How does a small protein grip a surface where greasy side chains lie among charged ones? It has to cover the former while leaving the latter a partner or access to water. That is the problem at this mostly helical site on a glycan binding protein Y3-like domain-containing protein from Sordariomycetes.

The target sequence: MRSFACLLAGLTLVLGKCHTSGAEWATQRTFALTKAREVCELKFSINRWSAGEALGACYNLDSTKKVDLVLERISTGDDEREISVDECFDGFQKEINGCDQGGVSSYTNWKYSGDANAGQCNADN

The starting minibinder, 77 residues long: MTQQEKQERKDFEEIIKQARKEANEKVAELRSSGQKEEAKRSKKIFKIVIEWIEKNPEKYIAFMRQVKEQAEGKKNQ

Backbone model:
């Protein structure tokens, strides 16, 4: 019984995990959501994704915080996949809305990382 | 609707209200710091984001329930 309870909780936890260190969104959570929408529209949804491909972006949120967004295609196969803007945004909004410091979750085809970090982005997005 | 579902809908409505407040404050902040083009772009995207969340409450509520359950202390490893 203890093992099964741990496995069920572990399975749920493995699919989604909140960061427990780093910066918090605080008053910048909704602005971080706009950056997730923006990168989904401008970069992730126009890409054709090979198995294992990961792309990221960084956006400054205020003078002390930034957001790091990473999307990875984790499903296998020789095909290329596309992701709609809405599916892409939905994945990131769960990490941003569901985790005060951001989080990482894996689904059937995609792994989403939305992370609040101290500092400013380098010159690249 | 169950009592839990009623509370979750109420919590969701408060999250939307907070998101609108944050959006208004950020747009004002960007304008006051001279970032007028970023303010204009952000205002448009804030509207899209908030409307998407409002139209998809069940996706958000289901996910928040899962995250809340995880956060309540089941980690052993």
């Amino acid at each position: 019984m203890r093992s099964f309870a741990c496995l069920l909780a572990g399975l749920t936890l493995v699919l989604g995990k909140c960061h427990t260190s780093g910066a918090e969104w605080a008053t910048q959570r909704t602005f971080a959501l706009t950056k997730a929408r923006e990168v989904c529209e401008l970069k992730f949804s126009i890409n054709r994704w090979s198995a294992g491909e990961a792309l990221g972006a960084c956006y400054n949120l205020d003078s002390t915080k930034k957001v790091d967004l990473v999307l990875e295609r984790i499903s296998t196969g020789d095909d290329e996949r596309e992701i709609s803007v809405d599916e892409c945004f939905d994945g990131f909004q769960k990490e941003i809305n569901g985790c005060d410091q951001g989080g990482v979750s894996s689904y059937t085809n995609w792994k989403y990382s939305g992370d609040a970090n101290a500092g400013q982005c380098n010159a690249d997005n | 609707m169950t009592q839990q579902e009623k509370q979750e809908r109420k919590d969701f409505e408060e999250i939307i209200k907070q998101a609108r407040k944050e959006a208004n404050e950020k747009v004002a902040e960007l304008r006051s710091s001279g970032q007028k083009e970023e303010a204009k772009r952000s205002k448009k995207i804030f509207k899209i984001v908030i409307e998407w969340i409002e139209k998809n409450p069940e996706k958000y509520i289901a996910f928040m329930r899962q995250v809340k359950e995880q956060a309540e202390g089941k980690k052993n490893q």

All structures and outcomes here are model predictions, untested by experiment.

Does E38L, in the binder's second helix, make it less effective? Yes, far less, by prediction. Binder Glu38 forms a salt bridge with target Lys35, which leucine cannot do, and the mutant finds no reliable placement. Putting a greasy group at a polar spot may be the cause.

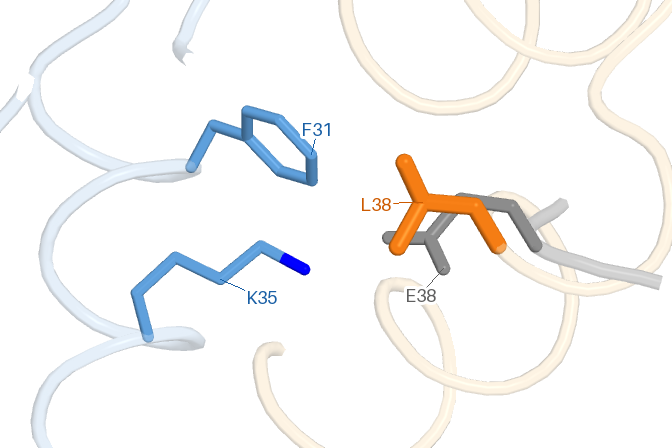
E38L on the earlier pose, near target Phe31 and Lys35, with the old side chain gray, the new one orange and target residues blue. Only one of the repeated predictions is pictured each time, with dashes for its possible hydrogen bonds; a bond that most other predictions lack is treated as absent in the text.

Is I53L, also in the second helix, expected to keep, gain or lose binding? It is likely to lose a great deal. Binder Ile53 only grazes target Leu33, yet with leucine the docking becomes uncertain. So slight a contact does not explain the loss.

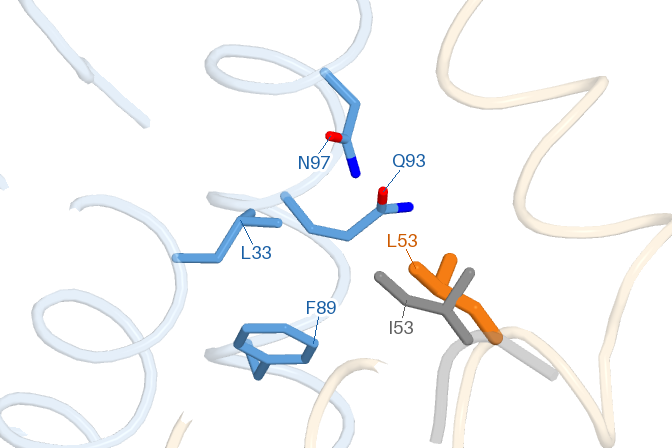
I53L on the earlier pose, with target Leu33, Phe89, Gln93 and Asn97.

Would K26T, in the first helix, make a better or a worse binder? A much worse one, as modelled. Binder Lys26 lies against target Phe31 and hydrogen bonds to Gln28 and the backbone of Leu61. Threonine is probably too short to reach these partners, and no dependable complex emerges.

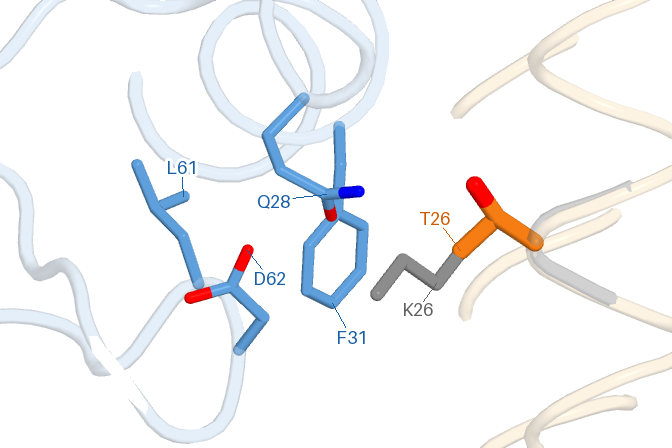
K26T on the earlier pose, with target Gln28, Phe31, Leu61 and Asp62.

Does K59M, in the second helix, favour or disfavour binding? It is predicted to disfavour it strongly. Binder Lys59 makes a salt bridge with target Asp90. Methionine offers similar length without the charge, and the binder's position becomes doubtful.

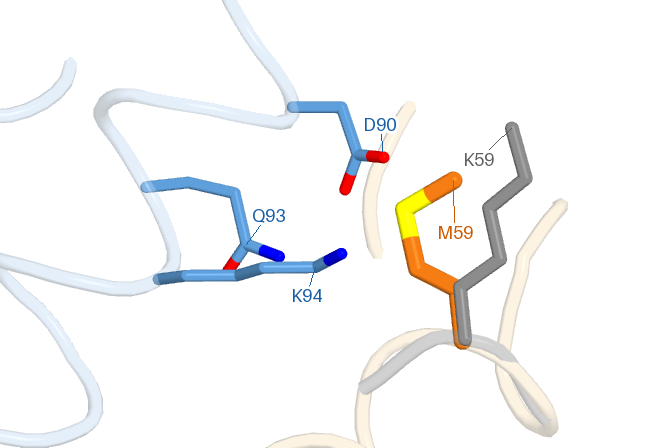
K59M on the earlier pose, with target Asp90, Gln93 and Lys94.

What would you expect K59Q to do to binding strength? Probably weaken it greatly. Glutamine is polar but cannot form the salt bridge to target Asp90, and again no clear pose results. Two neutral replacements faring alike suggest that the starting design relies on this positive charge.

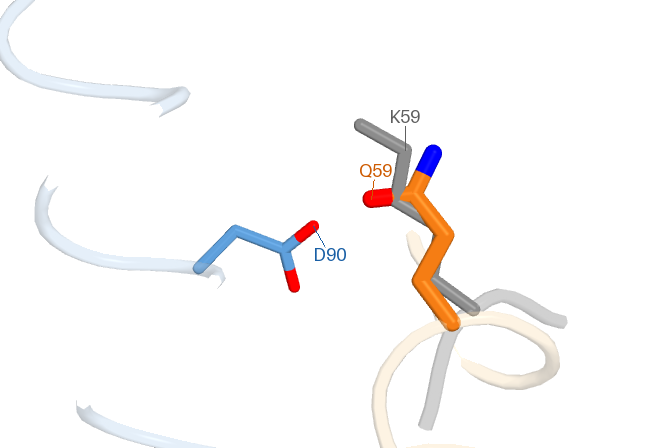
K59Q on the earlier pose, with target Asp90.

Which way does predicted affinity move with R41F, in the second helix? Sharply downward. Binder Arg41 forms a salt bridge with the target's Glu38. The mutant cannot be placed with confidence, plausibly because a nonpolar ring is a poor companion for that carboxylate.

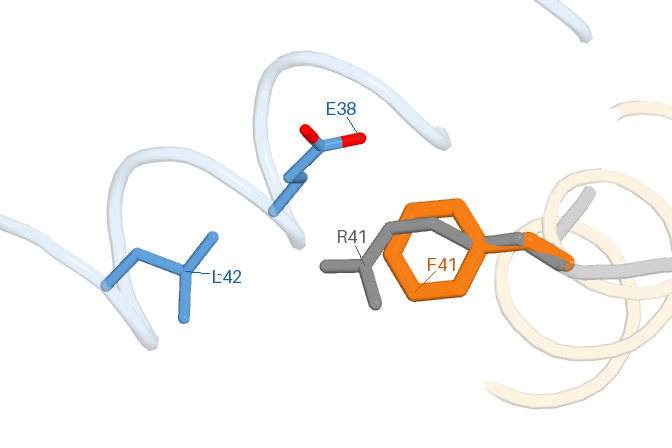
R41F on the earlier pose, with target Glu38 and Leu42.

Does A19T, in the first helix, render the binder less effective? No, it is predicted to be about equally effective. Binder Ala19 just brushes target Thr30, whereas the larger threonine rests against it. The closer fit brings no evident benefit, so alanine stays.

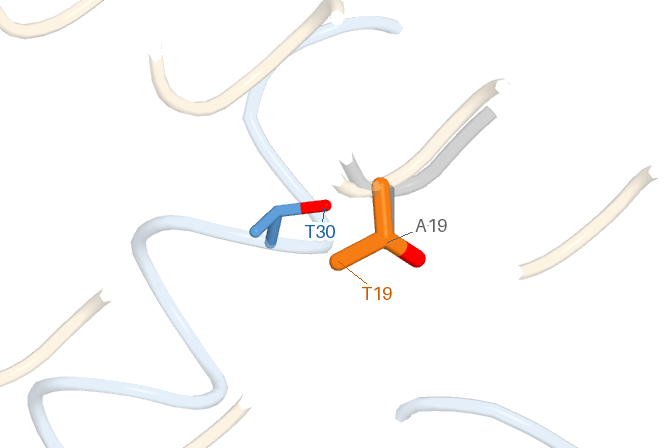
A19T beside target Thr30.

Should E22Y, in the same helix, keep, gain or lose binding? It is likely to lose heavily. Binder Glu22 nestles against target Thr27 and Thr30, hydrogen bonding to the latter's side chain and backbone. A bulky tyrosine probably cannot reproduce that arrangement, and it yields no trustworthy pose.

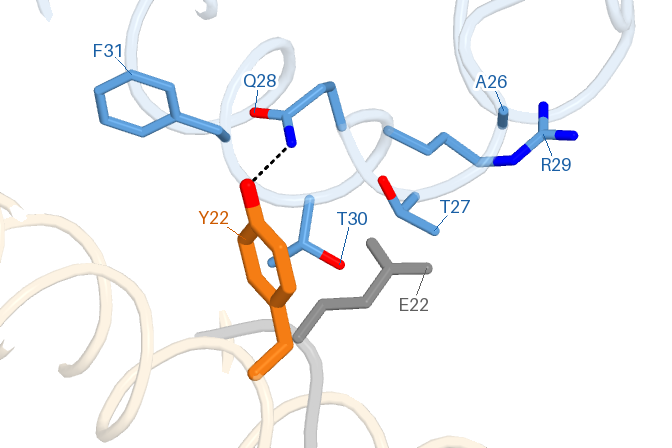
E22Y among target Ala26, Thr27, Gln28, Arg29, Thr30 and Phe31.

Does I15F, in the first helix, give a better or a worse binder? A far better one, by prediction. Neither isoleucine nor phenylalanine holds a steady target contact in this comparison, but the binder shifts on the target. The ring may alter how the binder's helices pack, though the contacts leave the cause open. This mutant replaces the starting sequence as the best design so far.

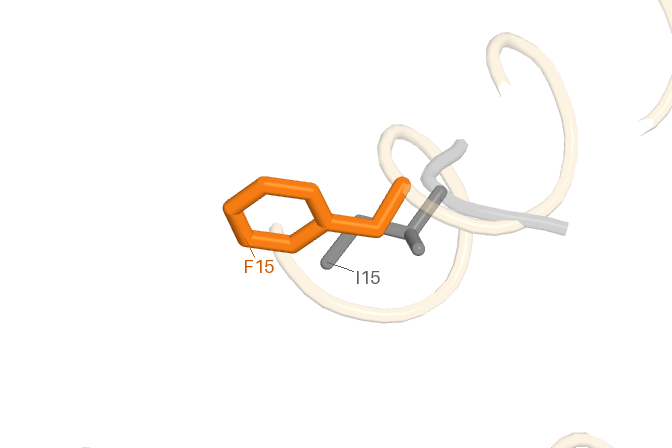
I15F, with no target residue near enough to draw.

Does adding P57A, in the second helix, favour or disfavour binding? It favours binding in the model. Neither residue touches the target consistently. Proline lacks the backbone hydrogen that helices use for bonding, so alanine may help by steadying the helix. The best design so far now carries I15F+P57A.

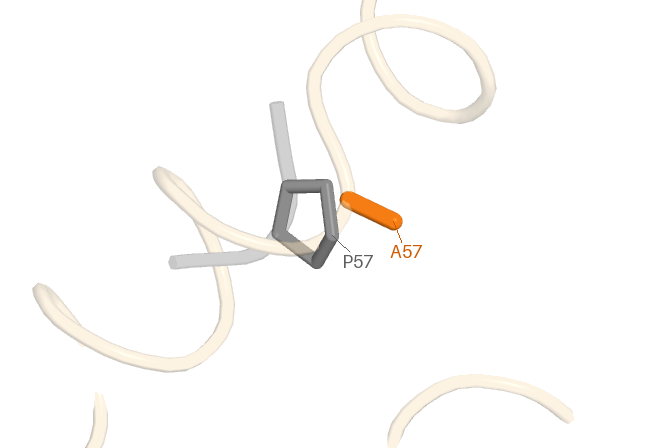
P57A, with no target residue within drawing range.

What, if anything, should F63Q do to binding strength? Probably next to nothing. Binder Phe63, late in the second helix, lies against target Lys94 and Gly98. Glutamine keeps the Lys94 contact, loses Gly98 and hydrogen bonds to target Gln93. The trade appears even, and the swap is not kept.

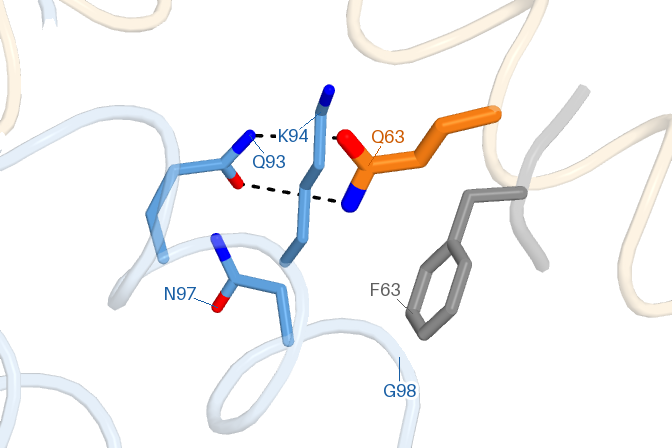
F63Q with target Gln93, Lys94, Asn97 and Gly98.

Where does computed affinity go with Q70E, farther along that helix? It stays roughly put. Binder Gln70 skims target Leu13, while glutamate has no lasting contact. The position seems too peripheral for the new charge to matter, and glutamine remains.

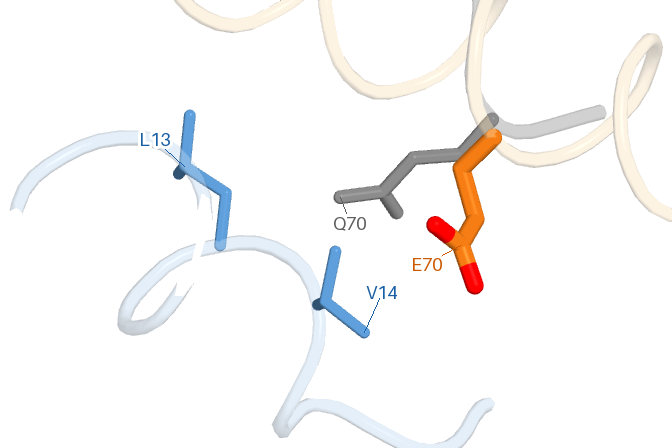
Q70E with target Leu13 and Val14.

Does E38Q leave the binder less effective? No, about equally effective, as modelled. The salt bridge to target Lys35 gives way to glancing contacts with Phe31 and Lys35, so the charge appears dispensable here. Glutamine may be tolerated because, unlike leucine, it is polar, or because I15F+P57A makes the design more forgiving. The binder retains Glu38.

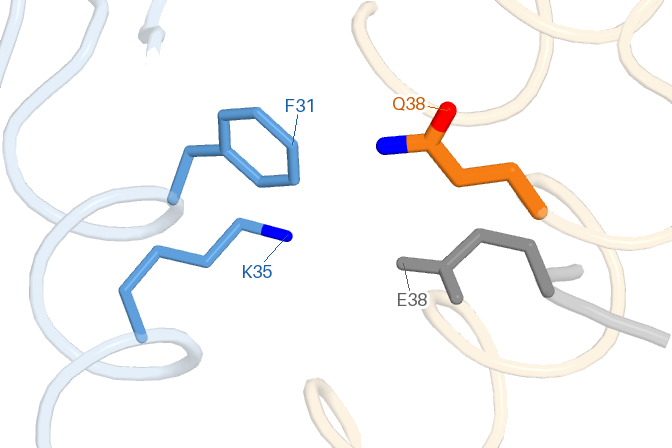
E38Q with target Phe31 and Lys35.

Is W52Y, midway along the second helix, expected to keep, gain or lose binding? It is likely to keep it. In the best design so far, Trp52 covers target Phe89 and Asp90 and hydrogen bonds to Asp86. Tyrosine touches the same residues and bonds to Asp90 instead. One ring apparently stands in for the other, and tryptophan stays.

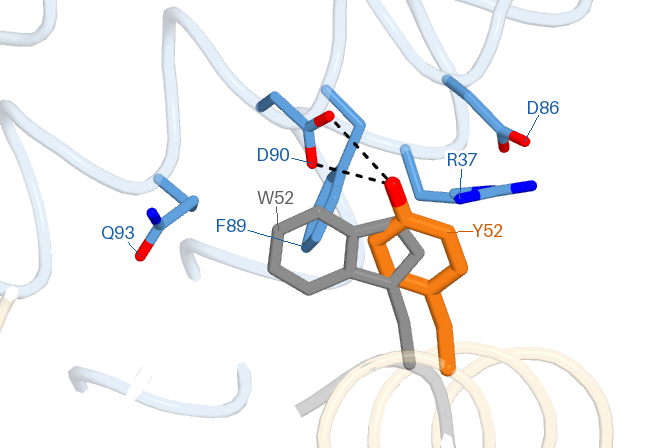
W52Y with target Arg37, Asp86, Phe89, Asp90 and Gln93.

Would I48V, one turn earlier, make a better or a worse binder? Neither; it is predicted to stay comparable. Both side chains lean on target Arg37, so isoleucine's extra carbon seems to add little. The swap is not carried forward.

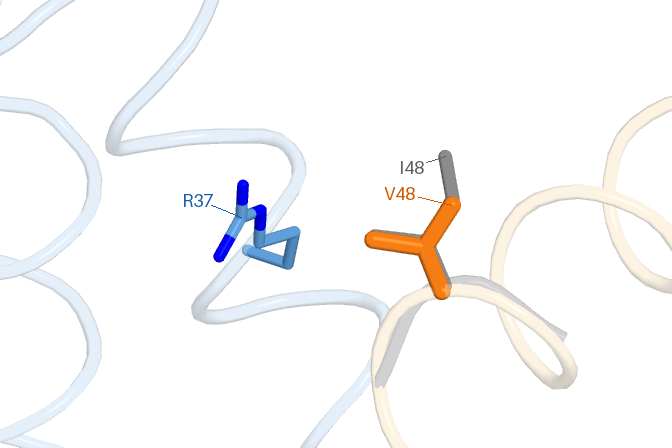
I48V beside target Arg37.

Does F63Y favour or disfavour binding? By prediction, it does neither. Tyrosine still rests on target Lys94 and adds a hydrogen bond to its backbone, but gives up Gly98. As with glutamine, a new hydrogen bond brings no net gain, and the binder keeps Phe63.

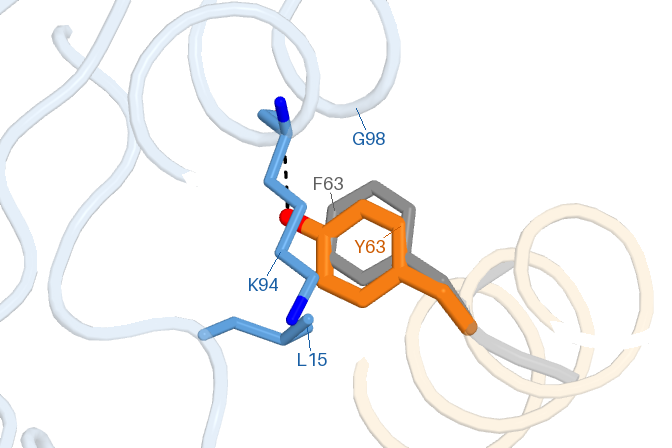
F63Y with target Leu15, Lys94 and Gly98.

What would you expect V49Y, in the second helix, to do to binding? Probably weaken it. Binder Val49 sits among target Leu33, Thr34, Arg37 and Phe89. Tyrosine keeps Leu33 and Phe89, reaches Thr30 and hydrogen bonds to Asn97, but the whole binder moves. Its Trp52 gains target Gln93, while its Ala19 and Ile48 lose target Thr30 and Arg37, respectively. The ring seems too large for valine's niche, and the swap is dropped.

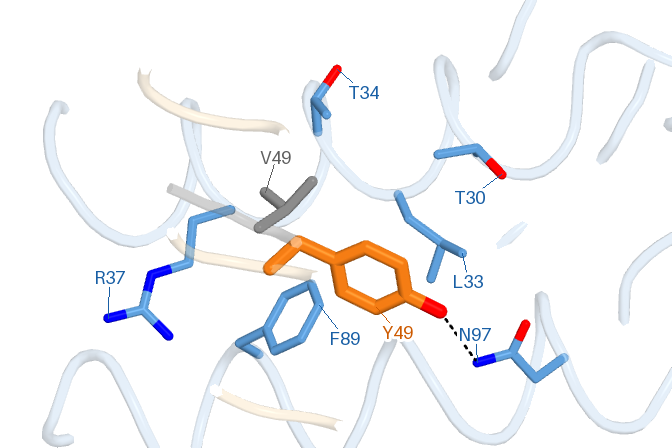
V49Y with target Thr30, Leu33, Thr34, Arg37, Phe89 and Asn97.

In which direction does modelled affinity move with W52M? Hardly anywhere. Methionine keeps tryptophan's contact with target Phe89 but loses Asp86 and Asp90. Binder Tyr60 moves from target Asn97 to Gln93, binder Phe63 picks up Asn97, and binder Ile48 leaves target Arg37. Together with W52Y, this suggests that covering Phe89 matters more than the hydrogen bond. Tryptophan is retained.

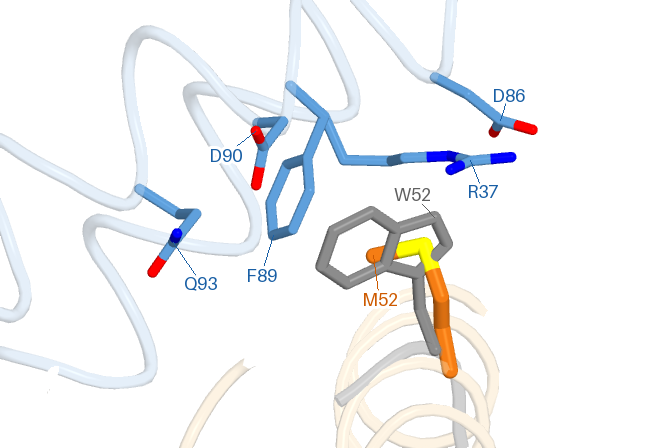
W52M with target Arg37, Asp86, Phe89, Asp90 and Gln93.

The best design overall is I15F+P57A, predicted to bind far better than the start: MTQQEKQERKDFEEFIKQARKEANEKVAELRSSGQKEEAKRSKKIFKIVIEWIEKNAEKYIAFMRQVKEQAEGKKNQ

Its interface is modelled with confidence. In this complex, binder Phe15 does lie against target Asn97, a contact that is not steady when the swap first appears.

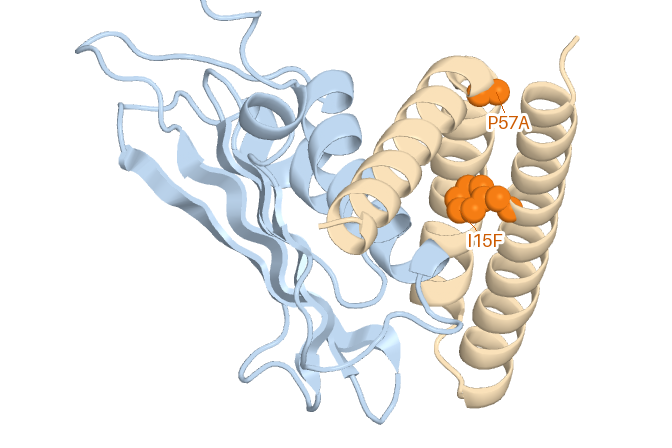
The whole final complex, with the target pale blue, the binder pale orange and the side chains changed by I15F+P57A as orange spheres.

What, then, does this target want? On the binder's first helix, the predictions favour phenylalanine at position 15, with Glu22 and Lys26 supplying hydrogen bonds around target Gln28, Thr30 and Leu61. On the second, they favour alanine over proline at 57 and a nonpolar face against target Phe31, Leu33, Thr34 and Phe89. That face includes compact Val49, a sizeable hydrophobic residue at 52, and Ile45 and Phe46, which no mutant tests. Binder positions 19, 48, 63 and 70 tolerate the swaps tried.

The predictions disfavour tyrosine at binder positions 22 and 49, threonine at 26, and leucine at 38 or 53. They also support keeping binder Arg41 and Lys59, although that evidence comes from the starting design, and neither salt bridge features in the final interface.